# Editing a nanobody against the helix and strand of YukD

A protein face that mixes greasy side chains with acidic ones poses an awkward problem: a binder must cover the hydrocarbon without stranding polar groups away from water. The target here was YukD, a protein of the WXG100 secretion system (Wss) from Pseudobutyrivibrio, which offered such a face across a helix and a neighbouring strand.

Target sequence: MNEKVVMIFHLGEKSVDIEAPLDITANEFVLGINTGFNLGLDLNNPDENFLRAENPVALVKGEKTLAELGLRNGTSIFAPQR

Starting nanobody: DVQLVESGGGLVNPGGSLRLSCAASGRTFGILAMGWFRQAPGKEREFVVAIQPGGKIIDAVSLEGRFTISRDNAKNTVYLQINSLRPEDTAVYYCASIVRLSRSERIPFAFSFYWGQGTLVTVSS

Computed backbone of the complex, before any changes:
């Protein structure tokens, strides 16, 4: 079944609770966050085509699913630093 | 939930054109983006293009202007115009939608991806 988790997306000093399914790939999640928050990331640029996670510490990039990356309730998500 | 129905795939000659359609139906709190992925035989699925409700286009692959997306918001339908087709464009093309799942202040951003069954585009060599 399509397990969903609640994570924390950090926007500078503020944060927003987000919910996403664990069975999408990291690339799909990055597209969803980039689109949903209108971040303007260039997903063809390897310096911008990812997110960072804590709890666990992980690079959110590529074709692994969020479940395979170990993302879970309470995971923090950060945009790339510019 | 959301259902996506692709159409328009088929066999085309190199240099030809094809227009794919994807209609979204079902209950949603809103569609954040619709777009296209493709998967060639023996390769990983790759992002092609998406369009936001306001018309902003997100490209994940440089395709030399040969792929044009448009959207009819009234019908929740997107179109993919593929021009100057090449044999390497042979793939199953999947429609995808990023769908808002909630309007709650507690969970202000909830989304999921929905996929169509795919439509095959074959470019003859």
């Amino acid at each position: 079944m399509n397990e969903k988790v609640v994570m924390i997306f950090h926007l500078g000093e503020k944060s927003v609770d987000i919910e996403a399914p664990l069975d999408i790939t990291a690339n799909e999640f990055v597209l969803g966050i980039n689109t949903g928050f209108n971040l303007g990331l260039d997903l063809n640029n390897p310096d911008e085509n990812f997110l960072r996670a804590e709890n666990p510490v992980a690079l959110v990039k590529g074709e692994k699913t969020l479940a395979e990356l170990g993302l879970r309730n309470g995971t923090s998500i950060f945009a790339p630093q510019r | 939930d959301v259902q996506l129905v692709e159409s328009g795939g088929g066999l085309v000659n190199p240099g030809g054109s094809l227009r794919l359609s994807c209609a979204a139906s079902g209950r949603t709190f809103g569609i954040l983006a619709m777009g296209w992925f493709r998967q060639a035989p023996g390769k990983e699925r790759e992002f092609v293009v998406a369009i936001q409700p306001g018309g902003k286009i997100i490209d994940a692959v440089s395709l030399e202007g040969r792929f044009t997306i448009s959207r009819d918001n009234a019908k929740n339908t997107v179109y993919l115009q593929i021009n100057s087709l090449r044999p390497e464009d042979t793939a199953v093309y999947y429609c995808a939608s990023i769908v808002r799942l909630s309007r709650s202040e507690r969970i202000p951003f909830a989304f999921s991806f929905y996929w169509g069954q795919g439509t095959l585009v074959t470019v003859s060599s």

All structures and binding outcomes here were computed, and none was measured. Numbering is sequential along each chain, with no antibody scheme applied. Edited positions always belong to the binder.

At the start, the binder's CDR3 ran along the target strand and laid F109, F111 and F113 against the helix, while framework R45 formed a salt bridge with target E28.

## Trial 1: I107→V and F113→Y

When it came to I107→V with F113→Y, predicted binding got far worse. In CDR3, I107 had rested on target V6 and E19, and F113 on target I24, E28 and L31. The variant had no reliable pose, so neither the shorter side chain nor the added hydroxyl could be blamed.

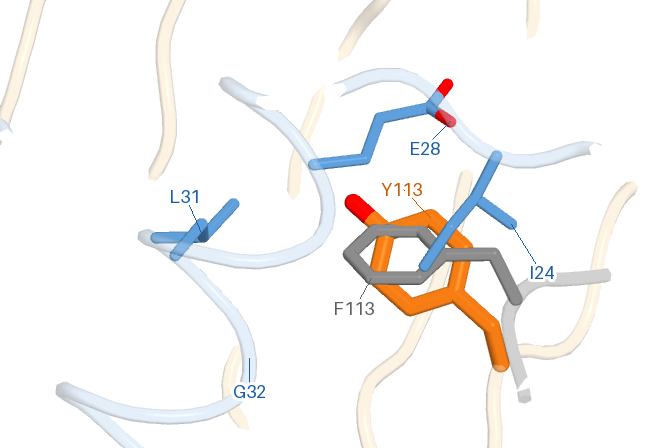
F113→Y near target I24, E28 and L31, with the old side chain gray, the new one orange and target residues blue. These views use one predicted model apiece and draw its polar contacts as dashes; a bond that most other predictions lack is treated as absent in the text.

## Trial 2: S112→F and F113→N

For predicted binding, S112→F with F113→N was severely detrimental. S112 had made no steady contact, and the variant could not be placed with confidence. Swapping the ring that covered target I24 and L31 for a small amide may have cost too much, though the new bulk next door was also suspect.

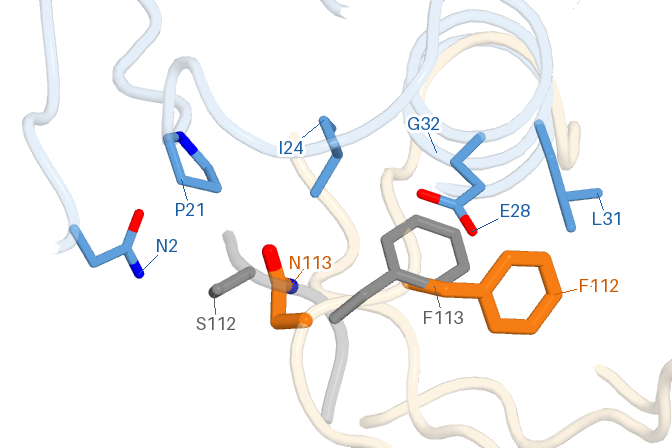
S112→F and F113→N, laid onto the earlier pose near target P21, I24, E28 and L31.

## Trial 3: R106→Q and P108→Q

As a variant of the running best, R106→Q with P108→Q was a stronger predicted binder, and both edits were kept. P108 had only grazed target V16 and D17, whereas Q108 packed against V16 and made a backbone hydrogen bond with D17. Proline lacks a backbone NH, so replacing it plausibly helped CDR3 pair with the strand. Q106 brushed target D17, where R106 had held no steady contact, and binder Q52 lost its hydrogen bond to target T35.

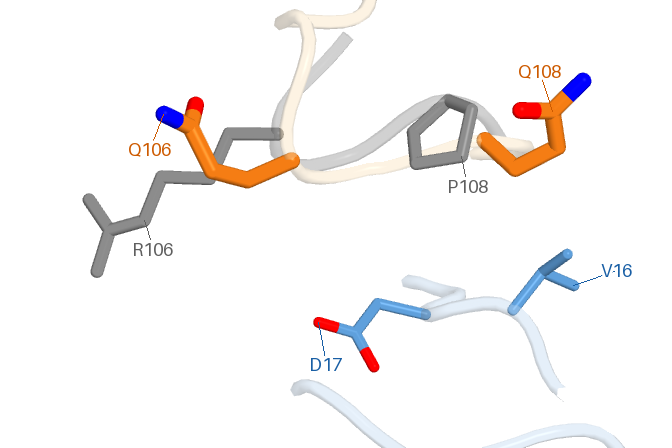
R106→Q and P108→Q beside target V16 and D17.

## Trial 4: A110→N and F111→T

In this binder, A110→N with F111→T sharply reduced predicted binding and left no trustworthy pose. A110 had only skimmed target E19, but F111 had nestled among target A20, I24, F29, G32 and I33. Threonine was probably too small and polar for that hydrophobic pocket.

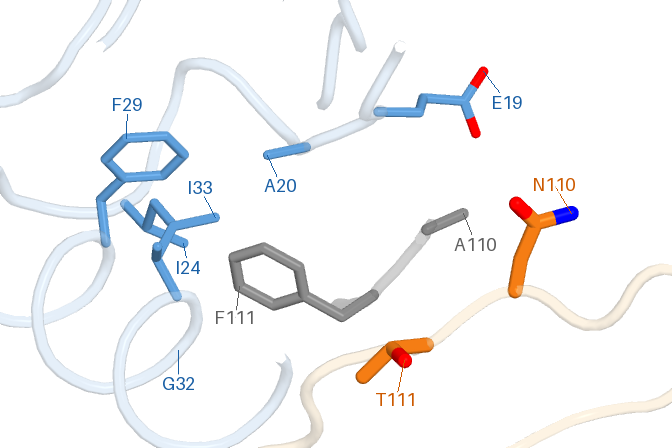
A110→N and F111→T, laid onto the earlier pose near target E19, I24, F29 and I33.

## Trial 5: F29→S and F113→Y

With F29→S and F113→Y, predicted binding got better, and both were carried forward. Binder position 29, in CDR1, had no steady contact either way. F113 had lain on target E28 and L31, while Y113 lay on I24 and E28 and hydrogen-bonded to the E28 backbone. A ring with a polar tip seemed to suit this spot. Trial 1 had included the same tyrosine, so its partner edit or background evidently mattered.

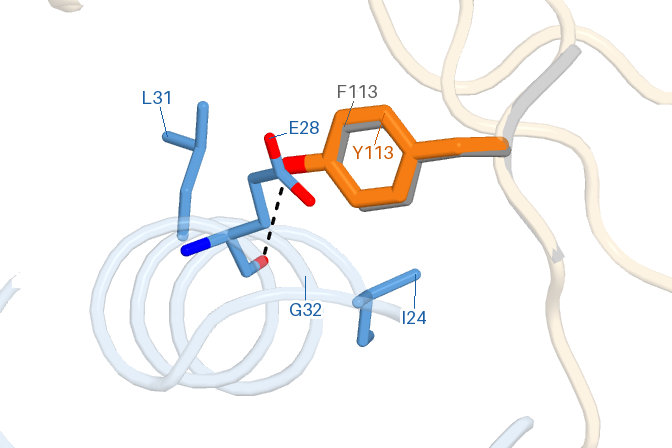
F113→Y against target I24, E28 and L31.

## Trial 6: L32→I, G54→N and S112→T

The combination of L32→I, G54→N and S112→T was beneficial for predicted binding and became the running best. In CDR1, I32 packed against target T35, which leucine had only brushed. T112 likewise firmed up a glancing contact with target P21, while position 54 in CDR2 stayed clear. The β-branched side chains may have filled small gaps, but no edit was tested alone.

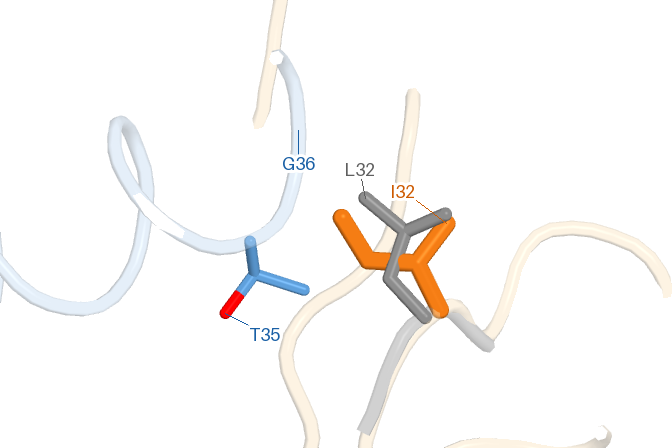
L32→I beside target T35 and G36.

## Trial 7: A33→P and D59→A

The variant with A33→P and D59→A was a much weaker predicted binder. P33 pressed more fully on target T35 than alanine had. In CDR2, A59 gained a backbone hydrogen bond to target N44, which D59 had only grazed, while binder V61 lost its own. These contacts did not explain the drop, though proline may have strained the nanobody's backbone.

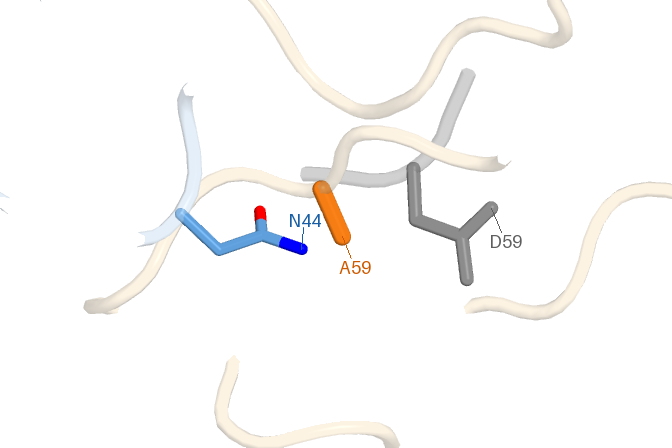
D59→A near target N44.

## Trial 8: I58→F, R103→H and I107→L

Together, I58→F, R103→H and I107→L reduced predicted binding. In CDR2, F58 kept the contact with target L31 and added L43, while position 103 in CDR3 stayed off the target. L107 still touched target D17 and I18 but traded V6 for E19. Isoleucine's shape may have fitted that hydrophobic corner better.

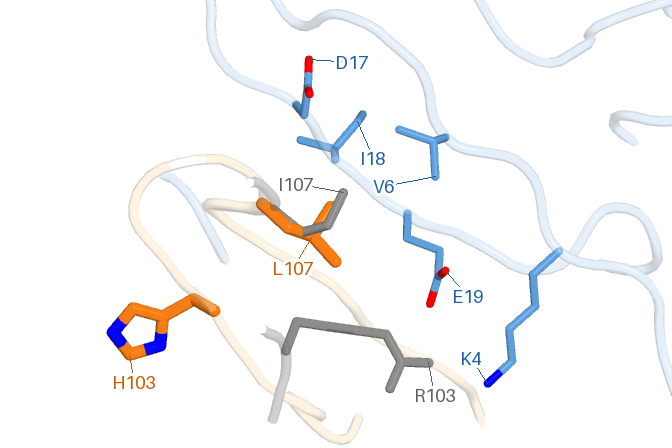
R103→H and I107→L near target V6, D17, I18 and E19.

## Trial 9: I32→L, L101→F and R103→L

When it came to I32→L, L101→F and R103→L, predicted binding got worse. Restoring leucine loosened the contact with target T35, consistent with isoleucine having helped. F101 only skimmed target K4, as L101 had, and L103 newly placed hydrocarbon against the acidic target E19.

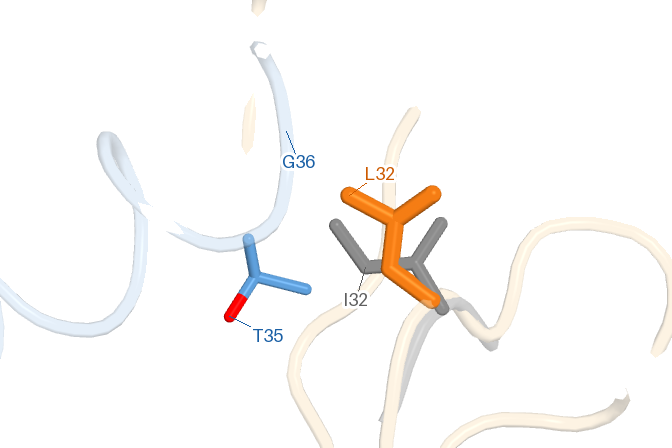
I32→L beside target T35 and G36.

## Trial 10: Q52→L, R100→S and F111→M

For predicted binding, Q52→L, R100→S and F111→M were strongly detrimental. L52 stayed on target T35, and S100 gave up a faint touch on G36. M111 preserved the backbone bond with target E19 but no longer reached A20 or I24. A flexible chain probably filled the pocket less well than a flat ring.

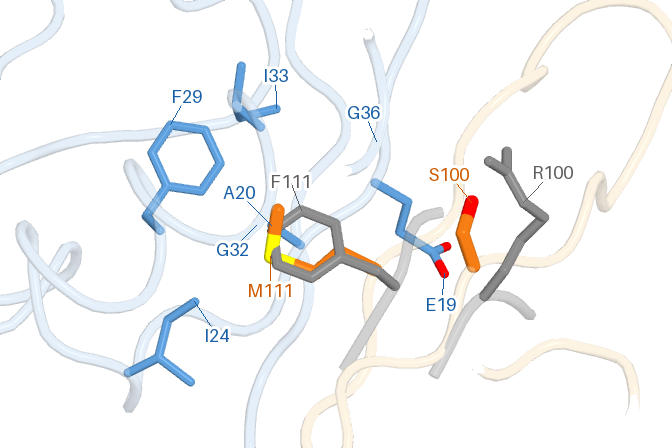
R100→S and F111→M near target A20, I24, F29 and G36.

## Trial 11: R103→M and Y113→I

Against the running best, R103→M with Y113→I was a far weaker predicted binder. Position 103 had no steady contact before or after. I113 still touched target E28 but lost both the hydrogen bond and the packing on I24, making it the likelier cause.

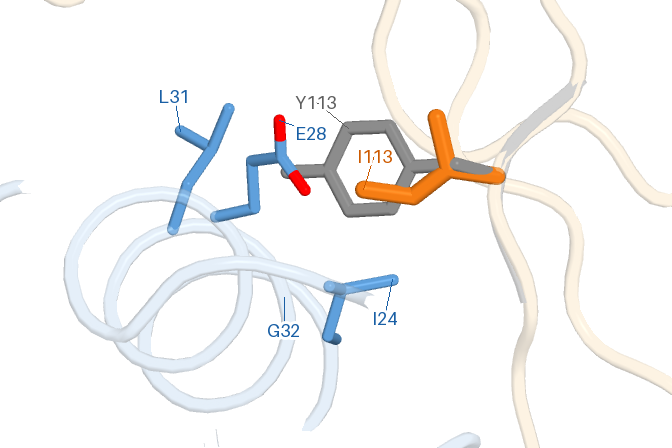
Y113→I near target I24 and E28.

## Trial 12: Q108→Y and Y113→F

In this binder, Q108→Y with Y113→F reduced predicted binding. Y108 retained glutamine's contacts and also reached target F37. F113 covered target I24, E28 and L31 but had no hydroxyl for the E28 backbone. That suggested the hydrogen bond was useful, although Y108 may have shared the cost.

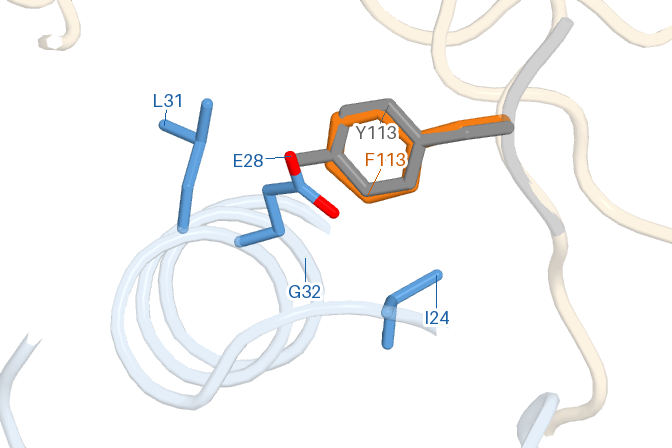
Y113→F against target I24, E28 and L31.

## Trial 13: T112→K and Y113→K

With T112→K and Y113→K, predicted binding got much worse. K112 loosened the contact with target P21. K113 replaced tyrosine's hydrogen bond with a salt bridge to target E28, while binder R45 lost its bridge to that residue. The lysine may simply have displaced an existing charge partner at the price of a ring.

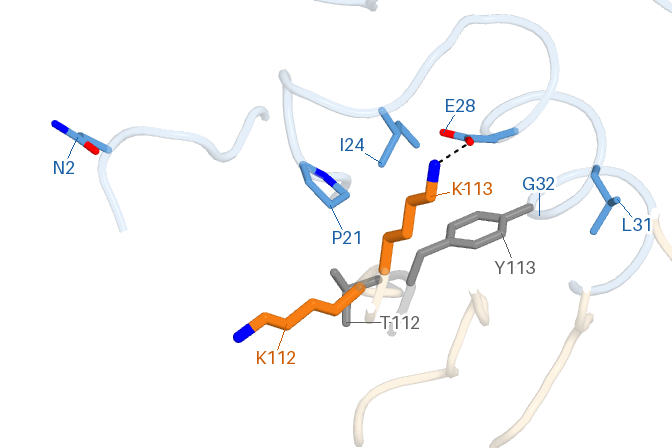
T112→K and Y113→K near target P21, I24 and E28.

## Trial 14: Q108→G and A110→S

For predicted binding, Q108→G with A110→S was roughly neutral, and the pair was not kept. G108 lost the packing on target V16 but retained the backbone bond with D17, while S110 added a hydrogen bond to target E19. Either these offset each other, or position 108 mattered mostly for its backbone.

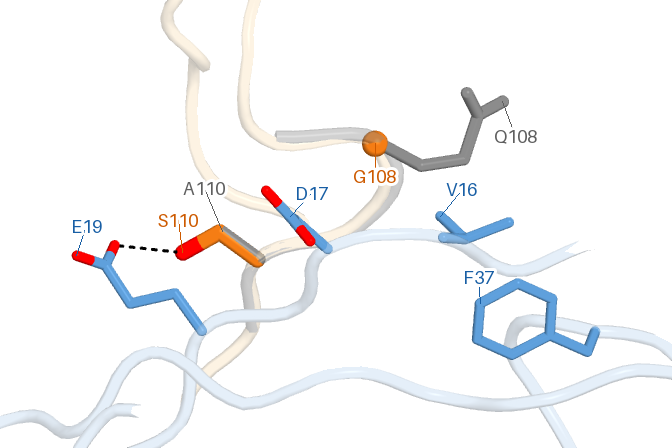
Q108→G and A110→S along target V16, D17 and E19.

## Trial 15: I58→M, L101→E and R103→E

The variant with I58→M, L101→E and R103→E was about as effective a predicted binder as the running best, which stayed in place. M58 covered target L31 as isoleucine had. E101 still only grazed target K4 and E103 made no steady contact, so both charges probably sat in solvent.

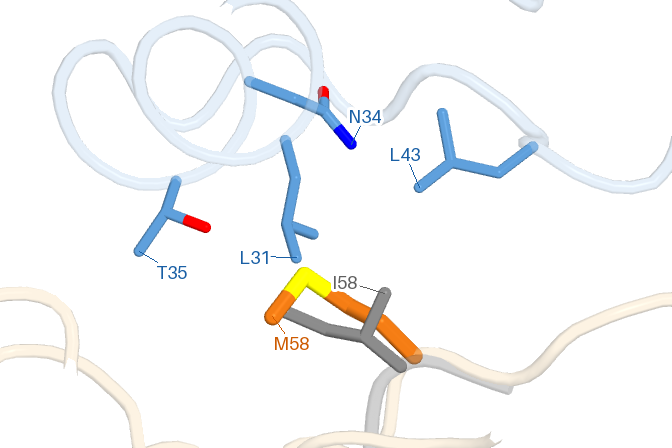
I58→M near target L31, T35 and L43.

## Trial 16: Q108→M and Y113→K

Here, Q108→M with Y113→K greatly reduced predicted binding. M108 held glutamine's contacts and added target F37. K113 again swapped the hydrogen bond for a salt bridge with target E28, and binder F37 lost its packing there. This second large drop with lysine suggested that charge pairing could not replace the tyrosine.

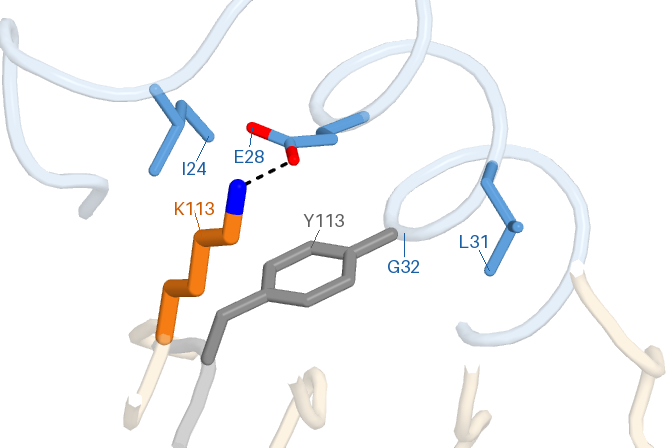
Y113→K near target I24 and E28.

## Trial 17: R103→L, I107→K and F111→L

When it came to R103→L, I107→K and F111→L, predicted binding got worse. L103 made no steady contact. K107 gave up isoleucine's packing and bonded to the backbone of target D17, while binder Q108 lost that bond. L111, like methionine, missed target A20 and I24. Thinner hydrophobic coverage at both spots was a plausible cause.

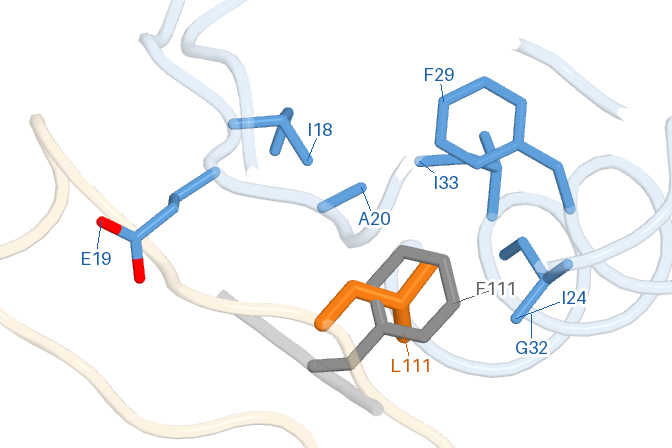
F111→L among target A20, I24, F29 and I33.

## Trial 18: K56→E, A110→S and Y113→H

For predicted binding, K56→E, A110→S and Y113→H were highly detrimental. In CDR2, E56 lost lysine's hydrogen bond to target N38, while S110 again bonded to target E19. H113 hydrogen-bonded to target E28, backbone included, but left I24, and binder R45 lost its salt bridge. Serine had been tolerated in trial 14, so suspicion fell on the other edits.

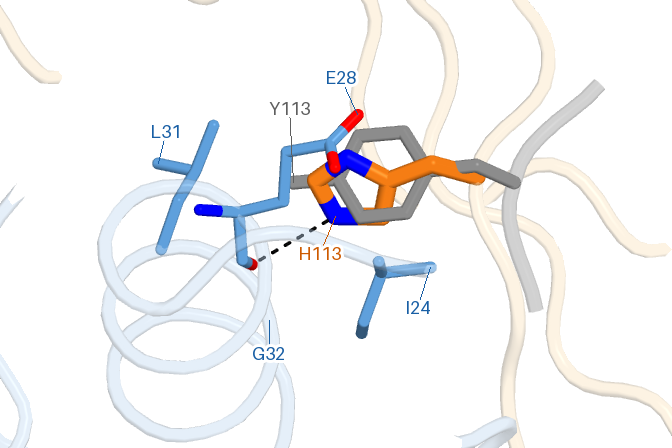
Y113→H near target I24, E28 and L31.

## Trial 19: Q108→V and F109→W

As a variant of the running best, Q108→V with F109→W was a much weaker predicted binder. V108 stayed on target V16, but the backbone bond with D17 passed to W109. Tryptophan kept target G36 and F37 and gained I18, yet both it and binder F111 lost I33. The larger ring may have pushed CDR3 away from the helix.

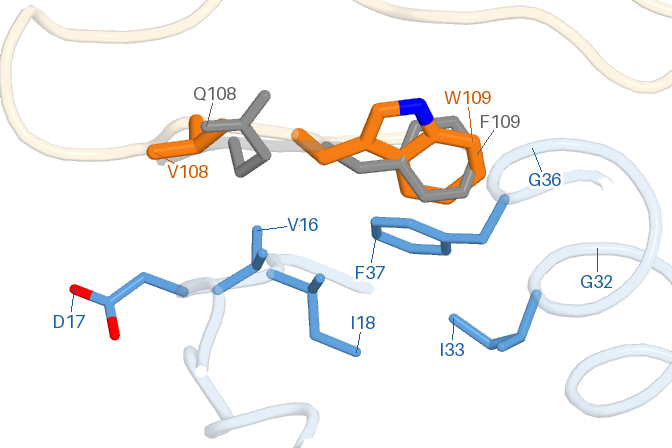
Q108→V and F109→W near target D17, I18, I33 and F37.

## What this target wants from a binder

The overall best came from trial 6 and was predicted to bind far better than the start, with a confidently modelled interface. It carried F29→S, L32→I, G54→N, R106→Q, P108→Q, S112→T and F113→Y.

Final sequence: DVQLVESGGGLVNPGGSLRLSCAASGRTSGIIAMGWFRQAPGKEREFVVAIQPNGKIIDAVSLEGRFTISRDNAKNTVYLQINSLRPEDTAVYYCASIVRLSRSEQIQFAFTYYWGQGTLVTVSS

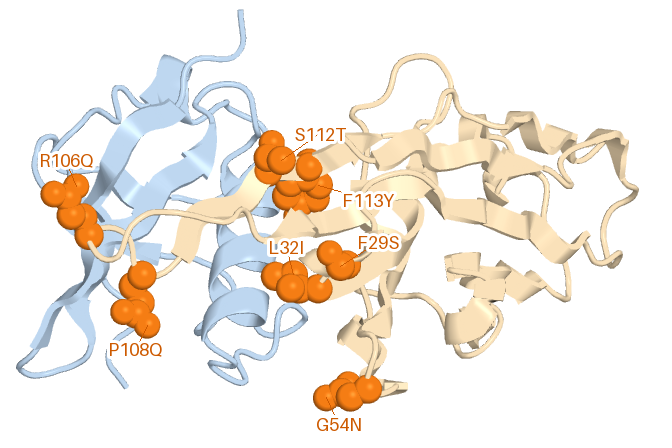
The final complex, with the target pale blue, the binder pale orange and side chains that differ from the start as orange spheres.

The predictions favored a CDR3 that paired its backbone with target D17 and E19 while laying aromatic rings on the helix. That meant binder F109 over target I33, G36 and F37, binder F111 in the pocket reaching target A20 and I24, and binder Y113 on target I24 with a hydrogen bond to the E28 backbone. They also favored isoleucine at 107 and a non-proline residue at 108.

Around that core, the preferred binder had compact β-branched residues at 32 and 112, a hydrophobic side chain at 58 on target L31, K56 bonded to target N38, and R45 paired with target E28. Binder positions 101 and 103 looked tolerant of charge.

Since edits came in groups, individual effects remain inferences. Still, the predictions argued against non-aromatic residues at 111 or 113, tryptophan at 109, and new polar contacts bought at the expense of hydrophobic packing.